# Mutations in an antibody Fv modelled against EutQ

The target was EutQ, an ethanolamine utilization protein from Pseudomonadota, possibly represented here by a single domain. The site combined strand and helix surfaces with loops near both ends of the chain.

Target sequence: MSVTLYRRAEVDFTLVDPAATPDGEYALARLIGVKQSATLGGGLVKFDNCSIEWTLLYDEILVVLSGRFRLRYGEQLENTVEAGPGDVLWLPNKTRLAYEGEKAELFFAVYPGNWRTLNGYPEV

Starting Fv: VH: EVQLVESGGVLVKPGGSLKLSCAASGFFFPNFVMSWVRQTPEKRLEWVATILGYTLKTYYTDDVKGRFTVSRDNARNNLFLQMSHLRSEDTGIYYCSRKNPLDNITFWGRGTTLTVSS VL: DIQMTQSPTSLSVSVGETVTITCRISENVKNLVAWYQQKEGKSPQLLVYAAKNLLDGVPSRFSGSGSGTQYSLKINSLQSEDFGNYYCQHYRSYPWTFGGGTKVEIK

Predicted structure:
Amino acid sequence: MSVTLYRRAEVDFTLVDPAATPDGEYALARLIGVKQSATLGGGLVKFDNCSIEWTLLYDEILVVLSGRFRLRYGEQLENTVEAGPGDVLWLPNKTRLAYEGEKAELFFAVYPGNWRTLNGYPEV
Amino acid sequence: EVQLVESGGVLVKPGGSLKLSCAASGFFFPNFVMSWVRQTPEKRLEWVATILGYTLKTYYTDDVKGRFTVSRDNARNNLFLQMSHLRSEDTGIYYCSRKNPLDNITFWGRGTTLTVSS
Amino acid sequence: DIQMTQSPTSLSVSVGETVTITCRISENVKNLVAWYQQKEGKSPQLLVYAAKNLLDGVPSRFSGSGSGTQYSLKINSLQSEDFGNYYCQHYRSYPWTFGGGTKVEIK
């Protein structure tokens, strides 16, 4: 196994579901997947003027790299935390949440990295 | 194993009503955007309706607005399509489709056939 | 609505040939294009999302390309299991629309 450098200028983001975010941006760059790691997944993600609802199927660490990030969470999405550059969020498995932001870019890491397979989806 | 099993498609006369169901299993249903897509006898694919997992916001193609209602039961893993004022143009195979909001990867059920004929 | 013009409508080809299916779109959809395969009697199956990304398990002889208003699906060295119908679809905005389909059949 070899150390790999992912240069930010060479990272390609893909828009995910723009029909659900017509006035904003939700985009992902998956850098570490099952081909690179037996345990972890990770990459970069952007949130701008959007609200992406999900219940985690994995543990997640987020680091805010730029912009303003907001996380709503709880069974009724009743809790809110806001984070800025350099802040770190720990998101335990099964958290019901909404990812929100204003020109936010984050690093994310997830465990297990094969959560798609474990939950009935094809891997990327 | 992921499964989507549609049911309820039958022969119905024009003007009639019918409710389609889709039973989901093998995944955490509330996380997913669910849709109905139909295939005409001419093999054209037409998006019909979409419902979001948590907010339950709905979207419809124009020609079914006011006639069709999409709904879901997250506790029982079911998606529904209530149809009324059926027309011959509604004839087709109705597929239940699951979409992951994090990547747009879709999975489709086996379909149920609706025929609207006098 | 965003119009999807898929060509050709049909192809009659032999195993081992390379085919290209094209989808011309009435406006820029920013690579938000999916390609589906439908074999006779089966439901549509996703092959490609975001114009270029192969779904896990799809053979590498399939590839997606394009940008803006024109996208293509290419099948290199077509195999007997590749016969069927192919559809492009955009998901830029509601309503989602599909191309008219391309029937790929054995010569």
């Amino acid at each position: 196994m070899s150390v790999t450098l992912y240069r930010r200028a060479e990272v390609d983001f893909t828009l995910v579901d723009p029909a659900a975010t017509p006035d904003g941006e939700y985009a992902l760059a998956r850098l570490i997947g099952v081909k690179q790691s037996a345990t972890l997944g990770g990459g970069l993600v952007k949130f701008d003027n959007c609200s992406i609802e999900w219940t985690l199927l994995y543990d997640e660490i987020l680091v805010v790299l730029s912009g303003r990030f907001r996380l709503r969470y709880g069974e009724q999405l009743e809790n809110t935390v806001e984070a800025g550059p350099g802040d770190v969020l720990w998101l335990p498995n099964k958290t019901r949440l909404a990812y929100e932001g204003e020109k936010a870019e984050l690093f994310f890491a997830v465990y297990p990295g094969n959560w798609r397979t474990l939950n009935g989806y094809p891997e990327v | 194993e992921v499964q989507l099993v549609e049911s309820g498609g039958v022969l119905v006369k024009p003007g009639g009503s019918l409710k389609l169901s889709c039973a989901a299993s093998g995944f955490f249903f509330p996380n997913f955007v669910m849709s109905w897509v139909r295939q005409t006898p001419e093999k054209r694919l037409e998006w019909v309706a979409t419902i979001l997992g948590y907010t339950l916001k709905t979207y419809y193609t124009d020609d079914v607005k006011g006639r069709f209602t999409v709904s879901r039961d997250n506790a029982r893993n079911n998606l529904f399509l209530q149809m009324s004022h059926l027309r011959s143009e509604d004839t087709g195979i109705y597929y239940c489709s699951r979409k992951n909001p994090l990547d747009n990867i879709t999975f489709w059920g086996r379909g149920t056939t609706l025929t609207v004929s006098s | 609505d965003i119009q999807m013009t898929q060509s050709p409508t049909s192809l009659s080809v032999s195993v081992g040939e390379t085919v290209t299916i094209t989808c011309r779109i009435s406006e820029n959809v920013k690579n938000l294009v999916a390609w589906y395969q439908q074999k006779e009697g089966k439901s549509p199956q996703l092959l490609v999302y975001a114009a270029k990304n192969l779904l896990d398990g799809v053979p590498s002889r399939f590839s997606g390309s394009g940008s803006g208003t024109q996208y293509s699906l290419k099948i290199n060295s077509l195999q007997s299991e590749d016969f069927g119908n192919y559809y492009c679809q955009h998901y830029r905005s509601y309503p989602w629309t599909f191309g008219g389909g391309t029937k790929v059949e054995i010569k």

All structures and binding outcomes were computed, and none was measured. Numbering is sequential along each chain, rather than following an antibody scheme. Binder residues are marked VH or VL; unmarked residues belong to EutQ.

Initially, the VH loops met the strand around W54, the helical residues W115 and R116, and the loop bearing Y121, while VL lay mainly against L15, P18 and A19. Each mutant was made from, and compared with, the best design so far, called the baseline.

## 1. VH L to I at position 102

VH L102, in CDR-H3, packed against W54 and W115, and its backbone hydrogen-bonded to R30. In silico, the mutation left affinity about unchanged, and it was not kept. Isoleucine preserved these contacts and reached Y26, while VH D103 gained a salt bridge with R30. This aromatic patch apparently accepted either aliphatic shape.

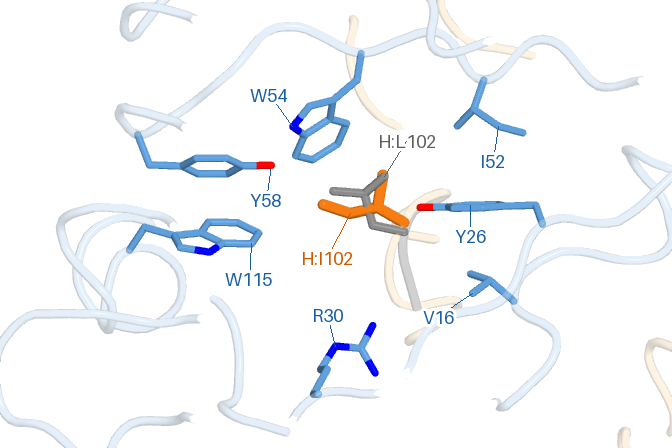
VH L to I at position 102 near Y26, R30, W54 and W115, with the old side chain gray, the new one orange and target residues blue. These views use one predicted model apiece and draw its polar contacts as dashes; the discussion ignores those that don't recur across predictions.

## 2. VH N to Y at position 100 and VL L to K at position 32

VH N100, in CDR-H3, lay against Y121, and VL L32, in CDR-L1, against L15 and P18. Taken together, the mutations appeared to disfavor predicted binding strongly, and both were discarded. The tyrosine contacted W54 and Y121, but the lysine only grazed T14 and L15, and VH N104 lost its hydrogen bond to the V16 backbone. Crowding by the ring or a charge on a nonpolar patch could have been responsible; neither was tested alone.

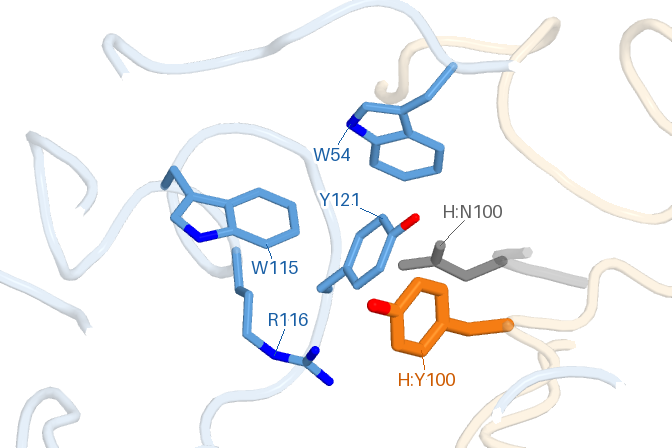
VH N to Y at position 100, with W54, W115, R116 and Y121.

## 3. VH G to V at position 26

VH G26, in CDR-H1, made marginal contact with N119. The mutant was predicted to bind about as well as the baseline, which was retained. Valine merely brushed N119 and G120, probably too peripheral to bury much surface.

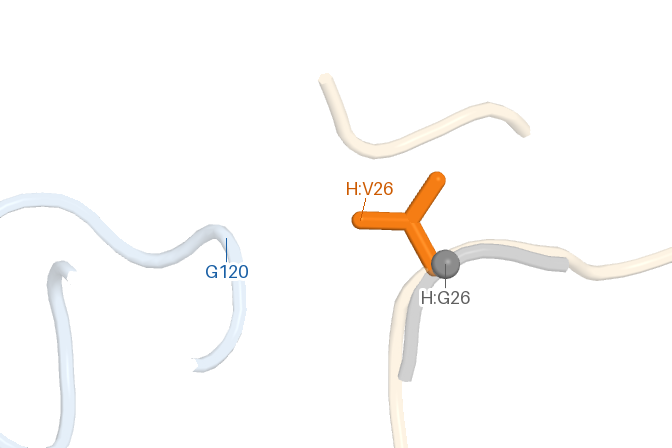
VH G to V at position 26, with G120.

## 4. VL R to L at position 92

VL R92, in CDR-L3, only skimmed P18 and A19. The mutation was classified as affinity-enhancing in the prediction, and the mutant became the baseline. Leucine packed against P18 and formed a backbone-to-backbone hydrogen bond with A19. A nonpolar side chain plausibly suited this small hydrophobic helix surface better than a long, charged one.

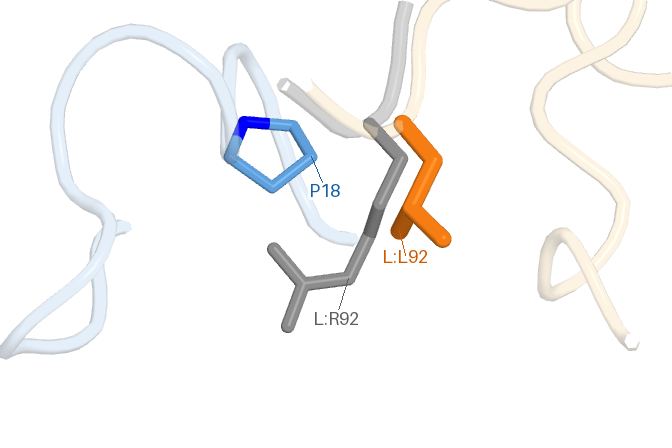
VL R to L at position 92, with P18.

## 5. VL Y to A at position 94

VL Y94, also in CDR-L3, rested on A19. In silico, truncating it lowered affinity, so tyrosine stayed. Alanine made no stable target contact, and although VL W96 now reached A19, VH L102 lost its contacts with R30 and W115. The ring may have both covered A19 and helped position neighboring CDR-H3.

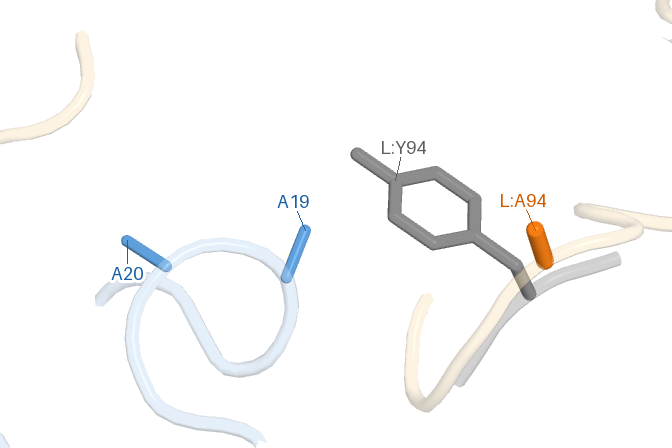
VL Y to A at position 94, with A19 and A20.

## 6. VH L to Q at position 52 and VH N to V at position 100

VH L52, in CDR-H2, had no consistent target contact, and in this baseline VH N100 only grazed W54 and R116. Jointly, the mutations appeared to favor predicted binding, and both were carried forward. Glutamine lightly touched D17 and A20, while valine packed against Y121. A polar group near the aspartate and a compact hydrophobe beside the ring were both chemically reasonable, but their contributions could not be separated.

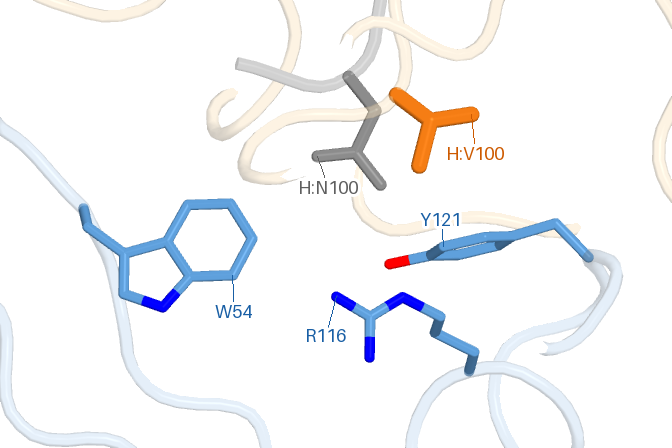
VH N to V at position 100, with W54, R116 and Y121.

## 7. VL K to R at position 30

VL K30, in CDR-L1, lay at the fringe of L15. Predicted binding matched that of the baseline, and lysine was retained. Arginine kept the charge and the same slight contact, offering little new. Loss of the VH N104 hydrogen bond to V16 had no evident cost.

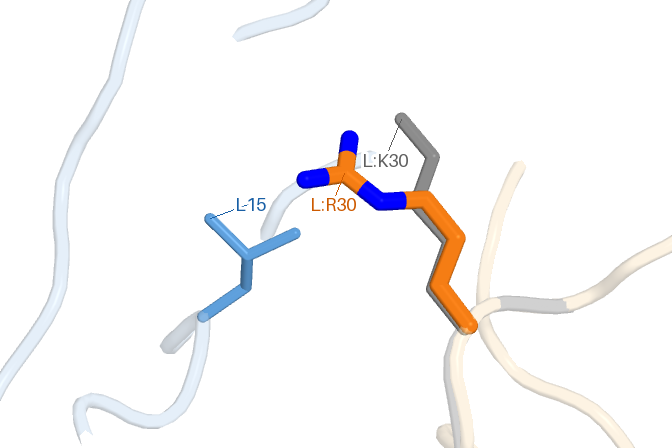
VL K to R at position 30, with L15.

## 8. VL Y to F at position 94

The ring of VL Y94 covered A19. Removing its hydroxyl was classified as neutral for predicted affinity, and the baseline stood. Phenylalanine packed against A19 just as tyrosine had. Together with the alanine mutant, this suggested that the ring mattered and the hydroxyl was dispensable.

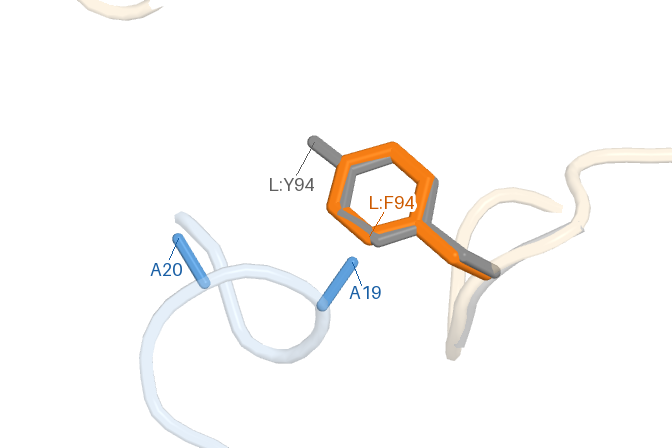
VL Y to F at position 94, with A19 and A20.

## 9. VH P to S at position 101

VH P101, in CDR-H3, sat against W54. In silico, the mutation did not appreciably alter affinity, and it was not adopted. Serine made only glancing contacts with V16, D17, Y26, E53 and W54, and VH N104 again lost its bond to V16. The contacts did not explain this tolerance.

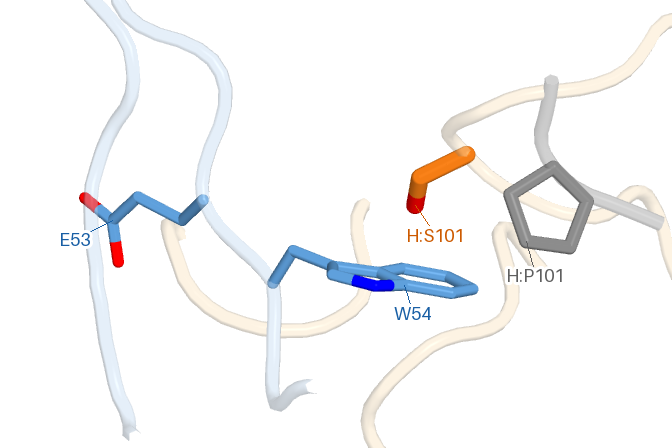
VH P to S at position 101, with E53 and W54.

## 10. VL L to V at position 92

In this baseline, VL L92 hydrogen-bonded to A19 through the two backbones. Taken on its own, the mutation appeared neutral for predicted binding, so leucine remained. Valine lacked that bond and only brushed P18 and A19. The earlier gain here may therefore have owed more to replacing arginine with an aliphatic residue than to the bond.

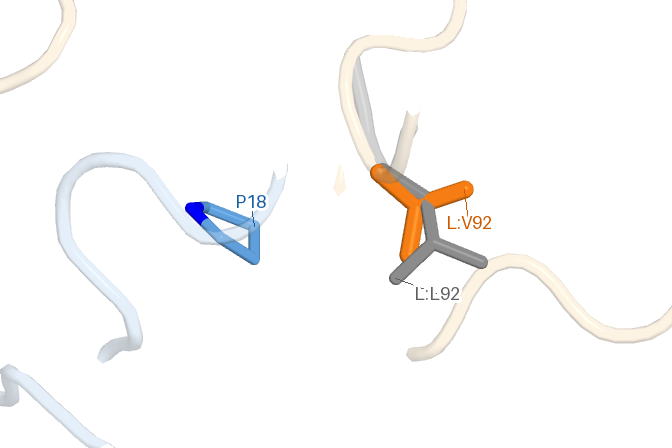
VL L to V at position 92, with P18.

## 11. VH Q to F at position 52

VH Q52 lay loosely against D17 and A20. The mutant was predicted to bind worse than the baseline and was dropped. Phenylalanine packed against A20, but VL L32 lost contact with L15. A bulky nonpolar ring probably suited the surroundings of acidic D17 less well than an amide did.

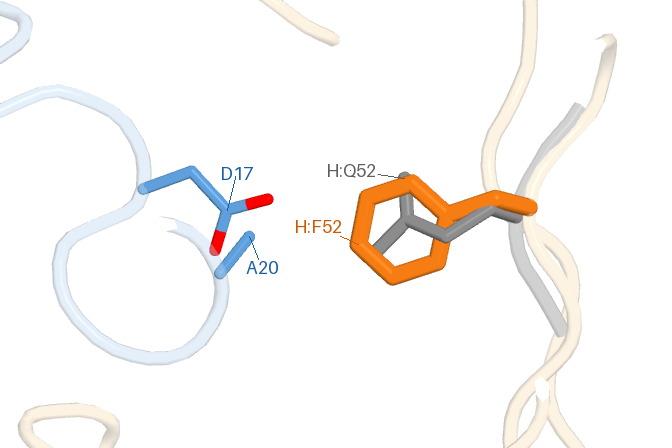
VH Q to F at position 52, with D17 and A20.

## 12. VH F to L at position 32

VH F32, in CDR-H1, packed against Y121. The mutation was classified as enhancing predicted affinity and entered the baseline. Leucine kept the contact, while VH F27 gained packing against G120 and Y121, and VH F28 formed a backbone-to-backbone hydrogen bond with N119. VL L55 lost contact with P122. The smaller side chain seemingly let CDR-H1 settle closer to this part of the target.

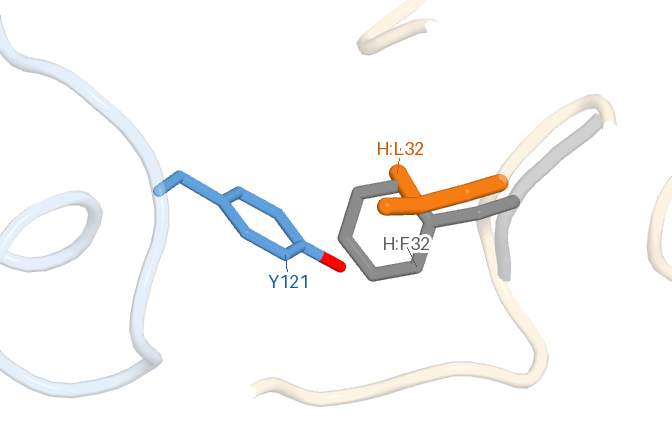
VH F to L at position 32, with Y121.

## 13. VH Y to R at position 54

VH Y54, in CDR-H2, lay across E53, W54, T55 and R96 and hydrogen-bonded to T55. In silico, the mutation reduced affinity, and it was rejected. Arginine kept the hydrogen bond and contacts with E53 and R96, but no longer packed against W54 or T55. VH F28 also lost its N119 bond and Y121 packing. Reduced strand coverage and a positive charge close to R96 were the likely costs.

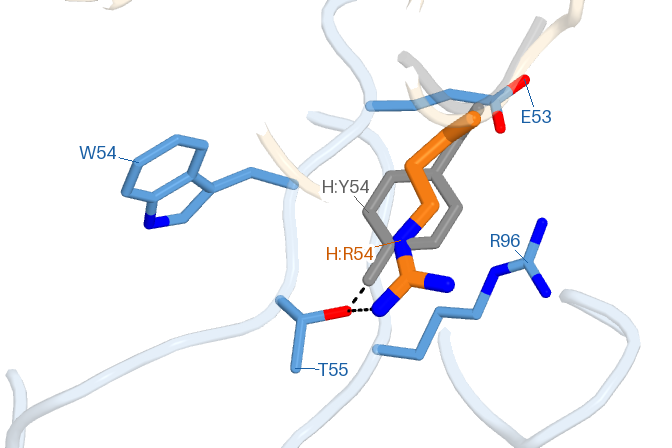
VH Y to R at position 54, with E53, W54, T55 and R96.

## 14. VH F to L at position 28

VH F28, in CDR-H1, contacted T55, L57 and Y121, and its backbone hydrogen-bonded to N119 and Y121. By itself, the mutation appeared to disfavor predicted binding, so phenylalanine was kept. Leucine retained only the T55 and L57 contacts, and VH F27 and VH L32 also lost their packing against Y121. New CDR-H3 contacts did not compensate, suggesting that the ring helped seat CDR-H1 as a whole.

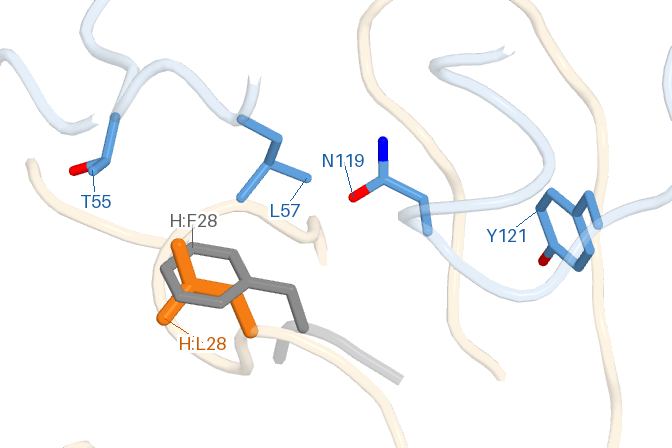
VH F to L at position 28, with T55, L57, N119 and Y121.

## 15. VL S to N at position 93

VL S93, in CDR-L3, had slight contact with A19. The mutant was predicted to bind as well as the baseline and did not replace it. Asparagine was similarly peripheral, as might be expected of another small polar residue. A hydrogen bond from VH Q52 to D17, present in this baseline, disappeared without apparent penalty.

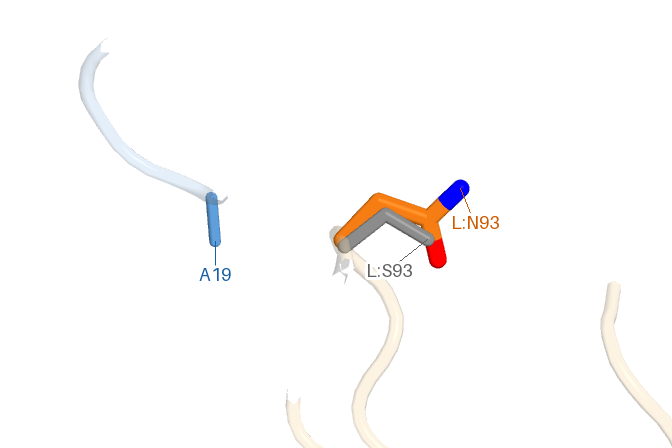
VL S to N at position 93, with A19.

## Final design and features favored at this site

The best design was mutant 12, which combined VL R to L at position 92 with VH L to Q at position 52, N to V at position 100 and F to L at position 32. Its interface was modelled with confidence, and its predicted binding was far better than that of the starting Fv.

Final Fv: VH: EVQLVESGGVLVKPGGSLKLSCAASGFFFPNLVMSWVRQTPEKRLEWVATIQGYTLKTYYTDDVKGRFTVSRDNARNNLFLQMSHLRSEDTGIYYCSRKVPLDNITFWGRGTTLTVSS VL: DIQMTQSPTSLSVSVGETVTITCRISENVKNLVAWYQQKEGKSPQLLVYAAKNLLDGVPSRFSGSGSGTQYSLKINSLQSEDFGNYYCQHYLSYPWTFGGGTKVEIK

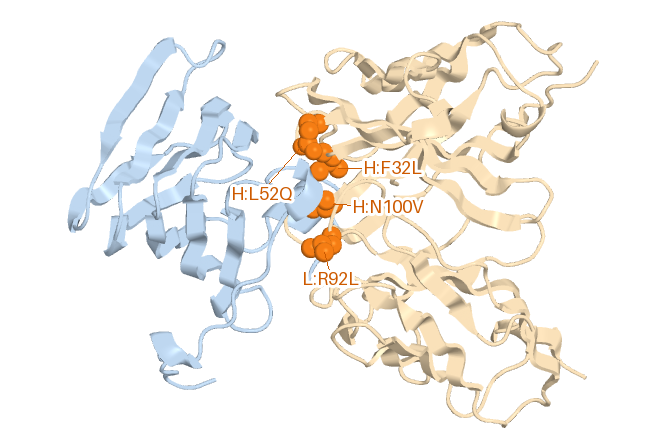
The whole final complex, with EutQ pale blue, the Fv pale orange and side chains that differ from the start as orange spheres.

The predictions favored a nonpolar cluster around Y121, with an aromatic ring at VH 28 and the smaller leucine at VH 32, joined by VH F27 and VH V100. On the strand from E53 to T55, they favored tyrosine at VH 54, with leucine or isoleucine at VH 102 against W54 and W115. At P18 and A19, they favored an aliphatic residue at VL 92 and an aromatic one at VL 94. Polar contacts completed the modelled interface: VH Q52 bonded to D17, and VH D103, never mutated, paired with R30 and R116.

The predictions argued against arginine at VH 54 or VL 92, phenylalanine at VH 52, smaller side chains at VH 28 or VL 94, and the combination of VH Y100 with VL K32. The peripheral mutations at VH 26, VL 30 and VL 93 offered no predicted gain.